# Designing a minibinder against a DUF1311 domain

Target, a DUF1311 domain-containing protein from an Alphaproteobacteria bacterium: MKRPSRLFFAGLAAALVASPLASAQTAEDCGNLPGTSTTHDLDLCYDRVYQRADAELNTVYRQLTDRLADPSERELLQQAEEVWVQYRDKECAFETAGTREGTIHPIEVSICLTAKTQAHIEELQQQLNCPDGDPTCMHHKKEGGG

Starting binder, 64 residues: MEITENMTIEEFEEFVKEKGMAAFIVALLENRKKLLKTEKGRKVYAKFVRFLDENDKNGDLSSI

Computed backbone of the complex, before any changes:
Amino acid sequence: MKRPSRLFFAGLAAALVASPLASAQTAEDCGNLPGTSTTHDLDLCYDRVYQRADAELNTVYRQLTDRLADPSERELLQQAEEVWVQYRDKECAFETAGTREGTIHPIEVSICLTAKTQAHIEELQQQLNCPDGDPTCMHHKKEGGG
Amino acid sequence: MEITENMTIEEFEEFVKEKGMAAFIVALLENRKKLLKTEKGRKVYAKFVRFLDENDKNGDLSSI
């Protein structure tokens, strides 16, 4: 397998970026499959892209929850997230219903779930990036003066 | 690669001959949202979806 040598290569140092966030498993990977790949191969590829987006969402959600100082704001976040997950699943089922019995349906579902999950990640990250004292943002824990 | 509402059958056939059906499916899916914005694009998308359904014998498109 050995692969990703070409990519930056060393880029790993950082992080733990939670290293597991390796970009090699993005939607771009599915576009790089051989043109002779089967629809089953595409199903698997796009499902992996969704699973990675879902895992990233869980990570960002935990980061935001841990960062919020106010218990009532953490509860609001939890309640919103529970409803949002139901929304994502039901909306994607609706958006893709026209192909429900067809060849590309599982792929369409995975793409829909991924796109909504990525958009939601961006929303949560905006809250993580809010400056302290901004009245339009939730209250973050202080860093203890650093 | 973009698939537009103006894609012709000849362009489709050339794409598949050169790059393969999986590459076409990826391109179709990448353009789904844009295609579905207009009635003409929805018809193009639906046409290719029906083609795939009719030609996915045993789940293997290599025979196309």

The target site combined nonpolar helical residues (Leu42, Ile104, Ile107 and Ile111), the acidic Glu95 and Glu108, and loops bearing Gly35, Ser37, Thr99 and Thr103. In helix 2 of the starting binder, Ala22, Ile25 and Val26 lay against target Leu42, Leu29 met target Ile107 and Ile111, and Arg32 formed a salt bridge with target Glu108. In helix 3, binder Tyr45 and Asp53 hydrogen-bonded to target Glu108 and Thr103, respectively.

All structures and binding effects here were computed, and none was measured experimentally. Each candidate was made by mutating the best binder so far, called the reference, and was compared with it.

## 1. p.Glu14Lys + p.Arg50Lys

The p.Glu14Lys + p.Arg50Lys candidate scored above the starting design and became the reference. Neither position, in binder helices 1 and 3, touched the target consistently before or after. The first mutation reversed a charge and the second preserved one, but the contacts did not explain the gain.

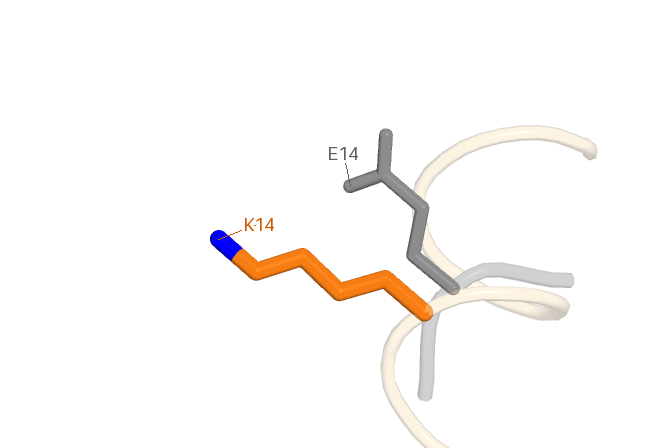
Close-up of p.Glu14Lys, old side chain gray and new orange; target residues, blue in other close-ups, are too distant to appear. In every panel, a dashed line is a polar contact in that particular model; some don't hold up in repeat predictions, and the text doesn't count them.

## 2. p.Met21Ile + p.Val49Ala

With p.Met21Ile + p.Val49Ala, predicted affinity was higher, and both were carried forward. In binder helix 2, Met21 had grazed target Gly35, whereas Ile21 grazed Ser37. In helix 3, Val49 had pressed against target Thr99 and Ile104, which the smaller alanine only brushed. Meanwhile, binder Leu29 gained contact with target Glu108, and binder Asp53 with target Gly102. Removing bulk may have let the helices settle better, although neither mutation was tested alone.

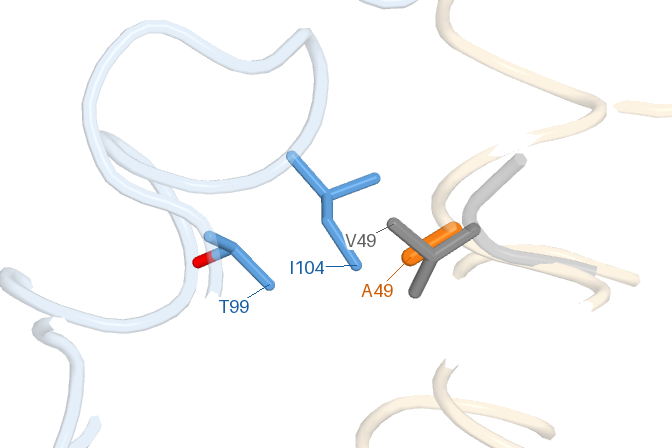
Close-up of p.Val49Ala with target Thr99 and Ile104.

## 3. p.Leu52Ile + p.Glu54Lys + p.Ser62Asp + p.Ser63Lys

Together, p.Leu52Ile + p.Glu54Lys + p.Ser62Asp + p.Ser63Lys were predicted to boost binding, giving a new reference. Binder position 52, in helix 3, remained nonpolar and in light contact with target Thr103 and Ile104. Position 54 in that helix and loop positions 62 and 63 had no lasting target contact in either form. The interface offered no clear explanation.

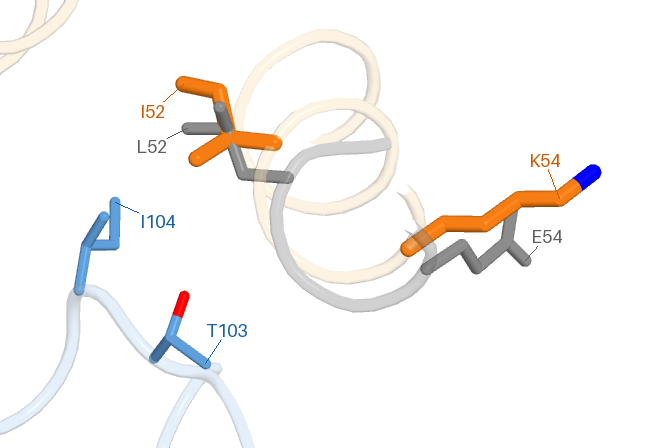
Close-up of p.Leu52Ile and p.Glu54Lys with target Thr103 and Ile104.

## 4. p.Glu13Lys + p.Ala49Val + p.Lys63Ser

The combination p.Glu13Lys + p.Ala49Val + p.Lys63Ser ranked far worse and was dropped. Binder positions 13 (helix 1) and 63 (loop) made no stable target contact. The restored Val49 pressed on target Ile104, while binder Ile21 gained target Thr39 and binder Leu29 lost target Glu108. Read alongside candidate 2, this suggested that valine crowded a spot better suited to alanine, though the other mutations could have contributed.

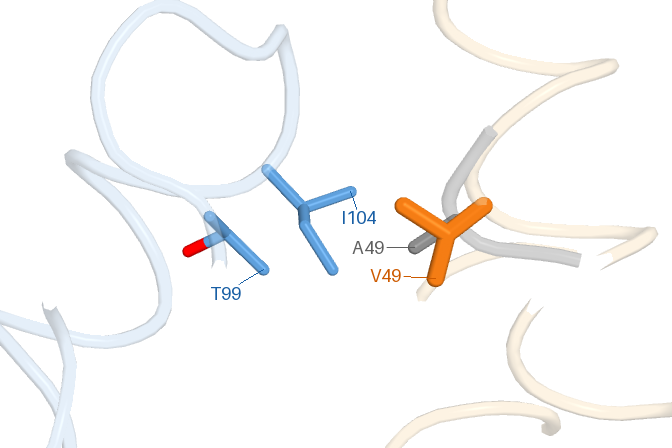
Close-up of p.Ala49Val with target Thr99 and Ile104.

## 5. p.Ile25Lys + p.Leu29Arg + p.Ile52Val + p.Asp56Asn

Carrying p.Ile25Lys + p.Leu29Arg + p.Ile52Val + p.Asp56Asn, the binder scored far below the reference, which was kept. No reliable binding arrangement emerged. Binder Ile25 and Leu29 had covered target Leu42, Ile107 and Ile111, and burying charges against such nonpolar groups is usually costly. In helix 3, the mutations also shortened the lightly engaged Ile52 and neutralized Asp56, which had hydrogen-bonded to target Thr39 and Thr103.

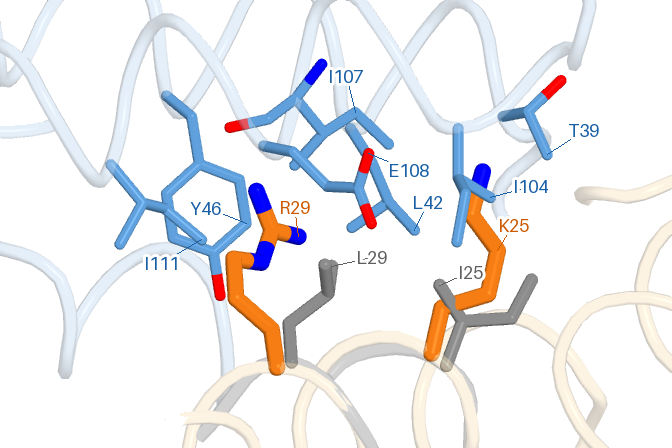
Close-up of p.Leu29Arg and p.Ile25Lys laid onto the reference pose, with target residues including Leu42, Ile107 and Ile111.

## 6. p.Glu13Lys + p.Asn55Tyr + p.Asn58Thr

The binder bearing p.Glu13Lys + p.Asn55Tyr + p.Asn58Thr was predicted to bind more tightly and replaced the reference. None of these positions, in helices 1 and 3, engaged the target steadily, so any effect was presumably indirect. Binder Ile21 picked up target Thr38, and binder Leu29 lost target Glu108. Candidate 4 had shared both Lys13 and that lost contact, making either an unlikely sole cause of its decline.

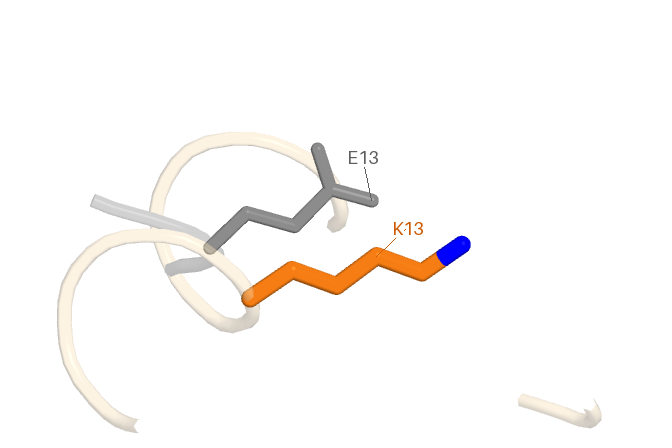
Close-up of p.Glu13Lys, with the old binder laid onto the new pose and no target residue near enough to draw.

## 7. p.Tyr45Phe + p.Asp53Glu

After p.Tyr45Phe + p.Asp53Glu, predicted affinity was essentially unchanged, and the reference stayed. Without its hydroxyl, binder residue 45 lost the hydrogen bond to target Glu108, but the ring rested against target Thr99, Ile104 and Glu108. The longer Glu53 gave up the aspartate's hydrogen bonding to target Thr103 and only skimmed that loop. Either these helix 3 bonds were dispensable, or new packing compensated, including binder Ala22 against target Leu42.

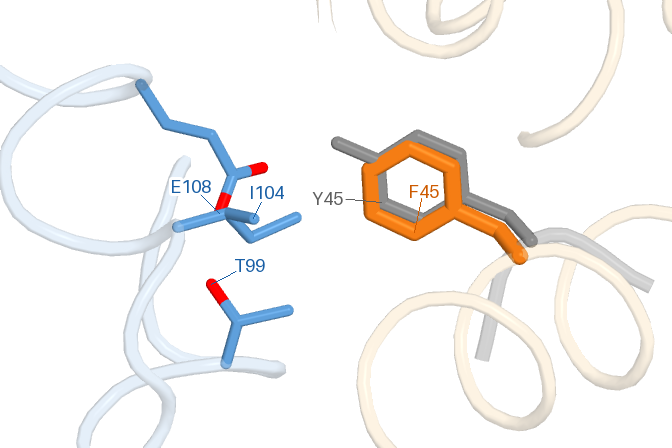
Close-up of p.Tyr45Phe with target Thr99, Ile104 and Glu108.

## 8. p.Ile25Gln + p.Leu28Ala + p.Ile52Asn

Next, p.Ile25Gln + p.Leu28Ala + p.Ile52Asn ranked much worse and were set aside. The complex could not be modelled with confidence. Binder Ile25 had nestled among target Thr39, Leu42 and Ile104, and that same Ile104 was touched by binder Ile52 and, faintly, Leu28 of helix 2. Two polar amides and a small alanine probably made a poor cover for this hydrophobic surface.

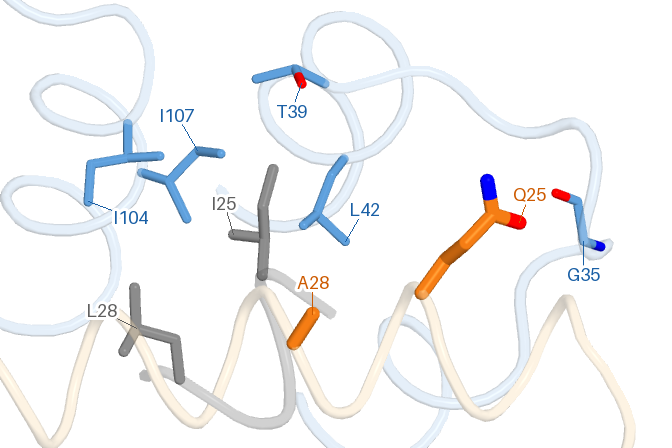
Close-up of p.Ile25Gln and p.Leu28Ala laid onto the reference pose, with target residues including Thr39, Leu42 and Ile104.

## 9. p.Tyr45Phe + p.Asp53Phe + p.Asp56Ser

The helix 3 mutations p.Tyr45Phe + p.Asp53Phe + p.Asp56Ser were predicted to diminish binding sharply and were not kept. Binder Phe45 made the same contacts as in candidate 7, which pointed toward the other two changes. Phe53 leaned on target Thr103 but had no polar side-chain group to bond with it. The short Ser56 scarcely reached Thr103 and lost target Thr39. Removing both aspartates plausibly left these threonines without suitable partners.

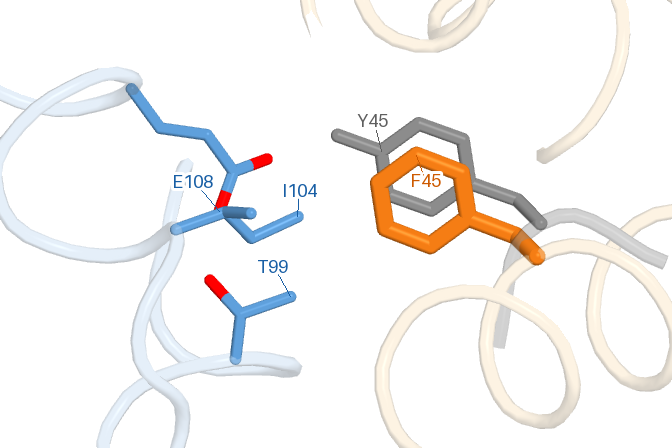
Close-up of p.Tyr45Phe with target Thr99, Ile104 and Glu108.

## 10. p.Leu29Pro + p.Asp56Asn

With p.Leu29Pro + p.Asp56Asn, the candidate scored far below the reference and was discarded. Its placement on the target was uncertain. Proline lacks a backbone amide hydrogen, so it may have distorted binder helix 2 where leucine had met target Ile107 and Ile111. Asn56 also removed the charge facing target Thr39 and Thr103, and the two effects could not be separated.

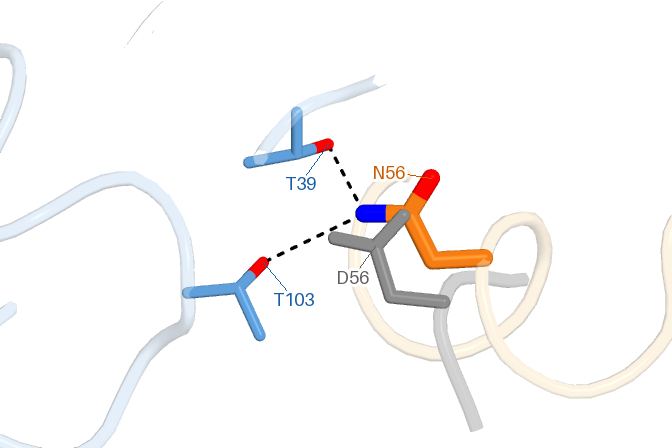
Close-up of p.Asp56Asn with target Thr39 and Thr103.

## 11. p.Ala22Ser + p.Arg32Gln + p.Tyr45Phe

For p.Ala22Ser + p.Arg32Gln + p.Tyr45Phe, predicted affinity was much lower, and the reference stood. Binder Ser22 kept alanine's contact with target Ser37. Binder Arg32 had both hydrogen-bonded to the backbone of target Glu95 and paired its charge with Glu108, whereas neutral glutamine retained only a hydrogen bond to Glu108. Binder Phe45 now packed on target Thr99 alone. Since candidate 7 had tolerated Phe45, losing the arginine was a plausible cause.

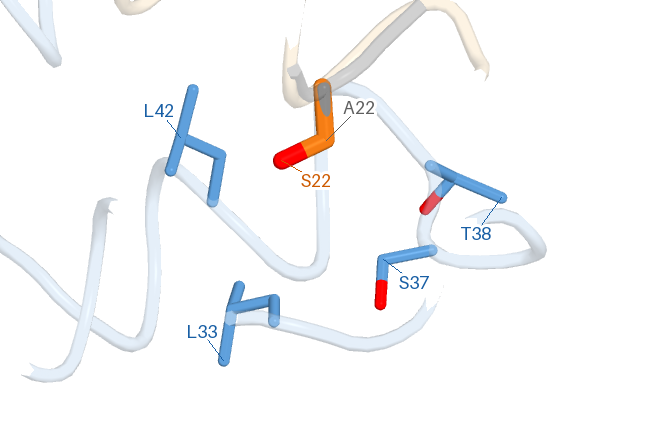
Close-up of p.Ala22Ser with target Leu33, Ser37, Thr38 and Leu42.

## 12. p.Leu28His + p.Leu29Asn

The adjacent helix 2 mutations p.Leu28His + p.Leu29Asn ranked far worse and were rejected. Binder His28 brushed target Ile104, much as leucine had. Asn29 still met target Ile111 but lost Ile107. Although close to leucine in size, asparagine is polar, and the target's isoleucine side chains could offer it no hydrogen bonds, which probably made it costly to bury.

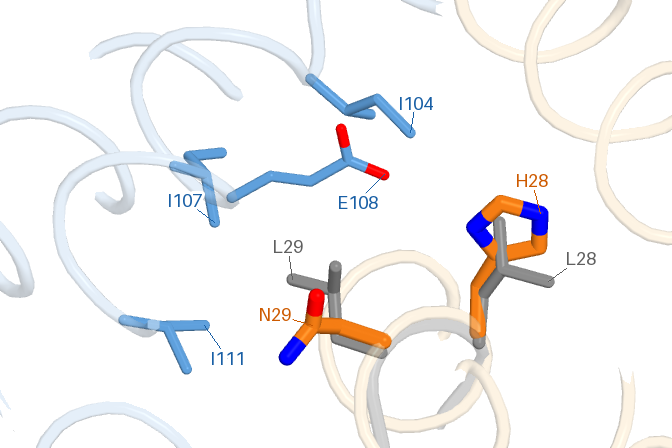
Close-up of p.Leu29Asn and p.Leu28His with target Ile104, Ile107, Glu108 and Ile111.

## 13. p.Lys19Thr + p.Ile25Asp + p.Asp53His + p.Asp56Thr

The p.Lys19Thr + p.Ile25Asp + p.Asp53His + p.Asp56Thr candidate was predicted to bind far more weakly and went no further. It had no dependable modelled position. Binder Lys19, in helix 1, had only grazed target Gly35. More likely causes were the charge at binder position 25, previously set against target Leu42 and Ile104, and the loss of both aspartates facing target Thr103.

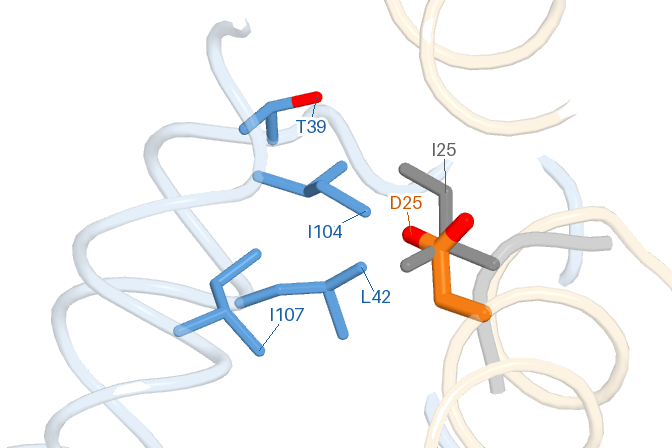
Close-up of p.Ile25Asp with target Thr39, Leu42, Ile104 and Ile107.

## 14. p.Ile21Ala + p.Leu29Phe

Introducing p.Ile21Ala + p.Leu29Phe brought predicted affinity far lower, so neither was retained. Binder Ala21 lost isoleucine's contact with target Thr38. Phe29 spread beyond target Ile107 and Ile111 to Ile104 and Glu108. Broader contact did not ensure a better prediction: the ring may have fitted awkwardly, or the loss at position 21 may have outweighed it.

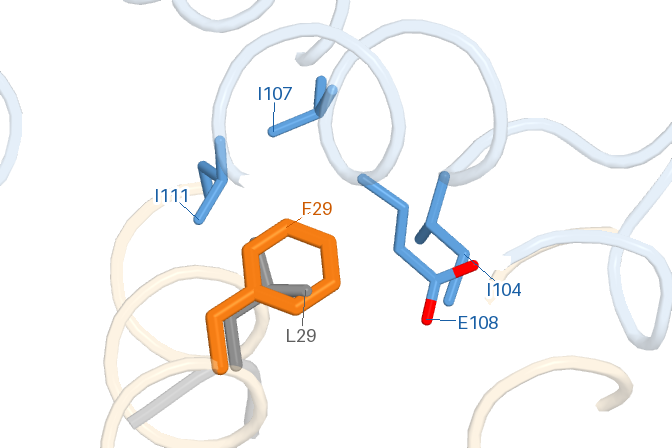
Close-up of p.Leu29Phe with target Ile104, Ile107, Glu108 and Ile111.

## 15. p.Tyr45Asn + p.Asp53Asn + p.Asp56Leu

Along helix 3, p.Tyr45Asn + p.Asp53Asn + p.Asp56Leu scored well below the reference, a large drop that left the reference in place. No trustworthy complex was obtained. The binder lost the ring that had lain against target Ile104 and Glu108, along with both negative charges near target Thr103. Leucine's side chain also could not reproduce Asp56's hydrogen bonding. Any of these losses could have contributed.

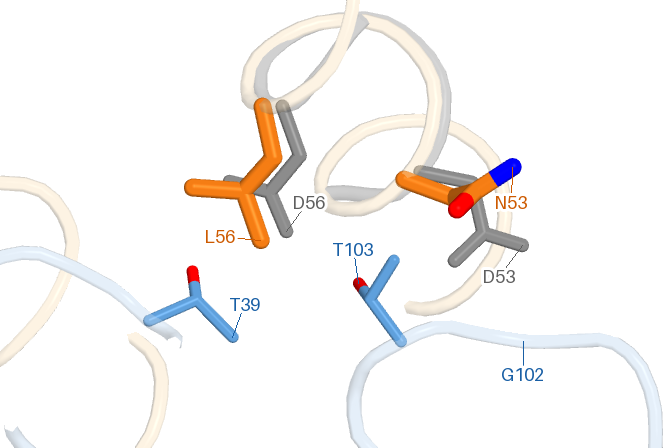
Close-up of p.Asp56Leu and p.Asp53Asn laid onto the reference pose, with target Thr39, Gly102 and Thr103.

## 16. p.Ile21His + p.Ala22Val + p.Arg32Tyr + p.Ile52Phe

The set p.Ile21His + p.Ala22Val + p.Arg32Tyr + p.Ile52Phe was predicted to diminish binding greatly and was not adopted. Binder His21 gained hydrogen bonds to target Gly35, Ser37 and Thr39, Val22 extended to target Gly31, Gly35 and Leu42, and Phe52 stayed on target Ile104. However, binder Tyr32 lay against target Thr99 and Glu108 without a salt bridge, binder Tyr45 lost its hydrogen bond, and binder Val26 left target Gly31 and Leu42. The added bulk may have displaced better-fitting interactions.

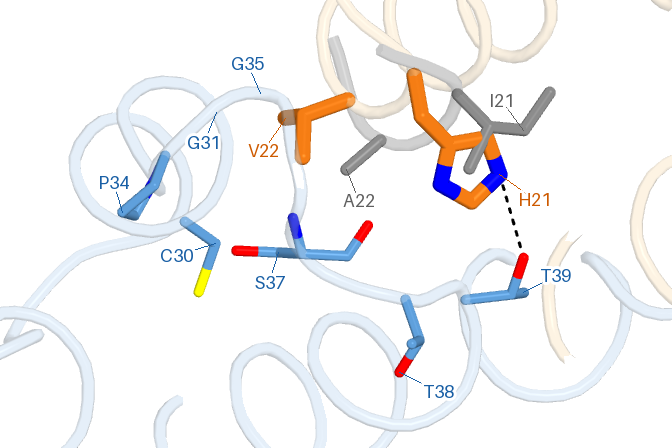
Close-up of p.Ala22Val and p.Ile21His with target residues including Gly31, Gly35, Ser37, Thr38 and Thr39.

## 17. p.Ala22Leu + p.Arg32Lys + p.Asp56Met

With p.Ala22Leu + p.Arg32Lys + p.Asp56Met, the binder ranked far worse, and the reference was kept. Binder Lys32 preserved the salt bridge to target Glu108 but not the bond to the Glu95 backbone. Met56 touched target Thr39 and Thr103 without hydrogen bonding. Leu22 reached target Thr38 and Thr39 as binder Ile21 and Ile25 lost those respective contacts, suggesting crowding. Keeping the positive charge was not enough to preserve predicted affinity in this combination.

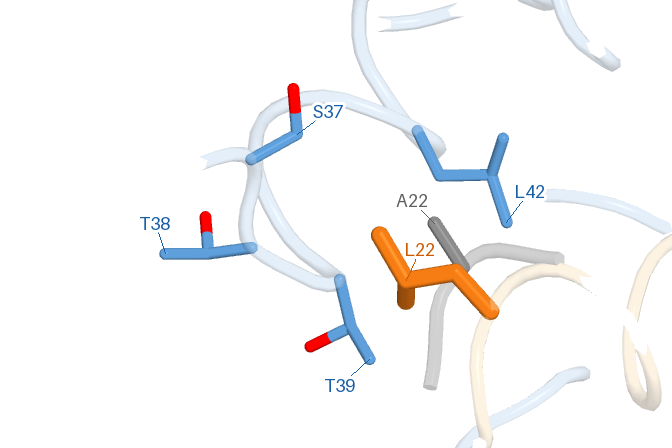
Close-up of p.Ala22Leu with target Ser37, Thr38, Thr39 and Leu42.

## The final design and what the target favors

Candidate 6 was best overall. It accumulated the mutations of candidates 1, 2, 3 and 6, ranked far better than the start, and had a confidently predicted interface.

Final binder: MEITENMTIEEFKKFVKEKGIAAFIVALLENRKKLLKTEKGRKVYAKFAKFIDKYDKTGDLDKI

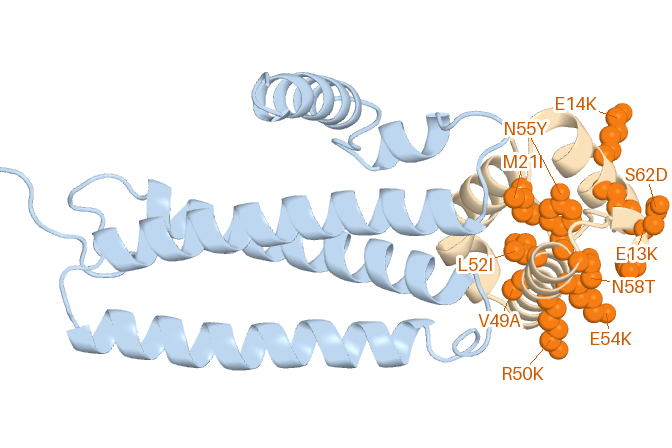
The whole final complex, with the target pale blue, the binder pale orange and side chains that differ from the start as orange spheres.

Many retained mutations lay away from the interface, and their benefit remained unexplained. Because mutations always came in groups, the preferences at individual positions were inferences.

The predictions favored an aliphatic center, with binder Ile25, Val26 and Leu29 covering target Leu42, Ile104, Ile107 and Ile111, flanked by Ile21 on target Thr38 and Ile52 on target Ile104. They also favored small alanines at binder positions 22 and 49. Around this center, they favored binder Arg32 for reaching both target Glu108 and the Glu95 backbone, and binder Asp56 for hydrogen bonding to target Thr39 and Thr103. An aromatic ring at binder position 45 and an acid at 53 suited the site, with Phe and Glu tolerated together.

The changes to avoid, on these predictions, were polar or charged residues at binder positions 25 and 29, proline in helix 2, replacement of Arg32 or Asp56, and extra bulk at 22, 29 or 49, even when it added contacts.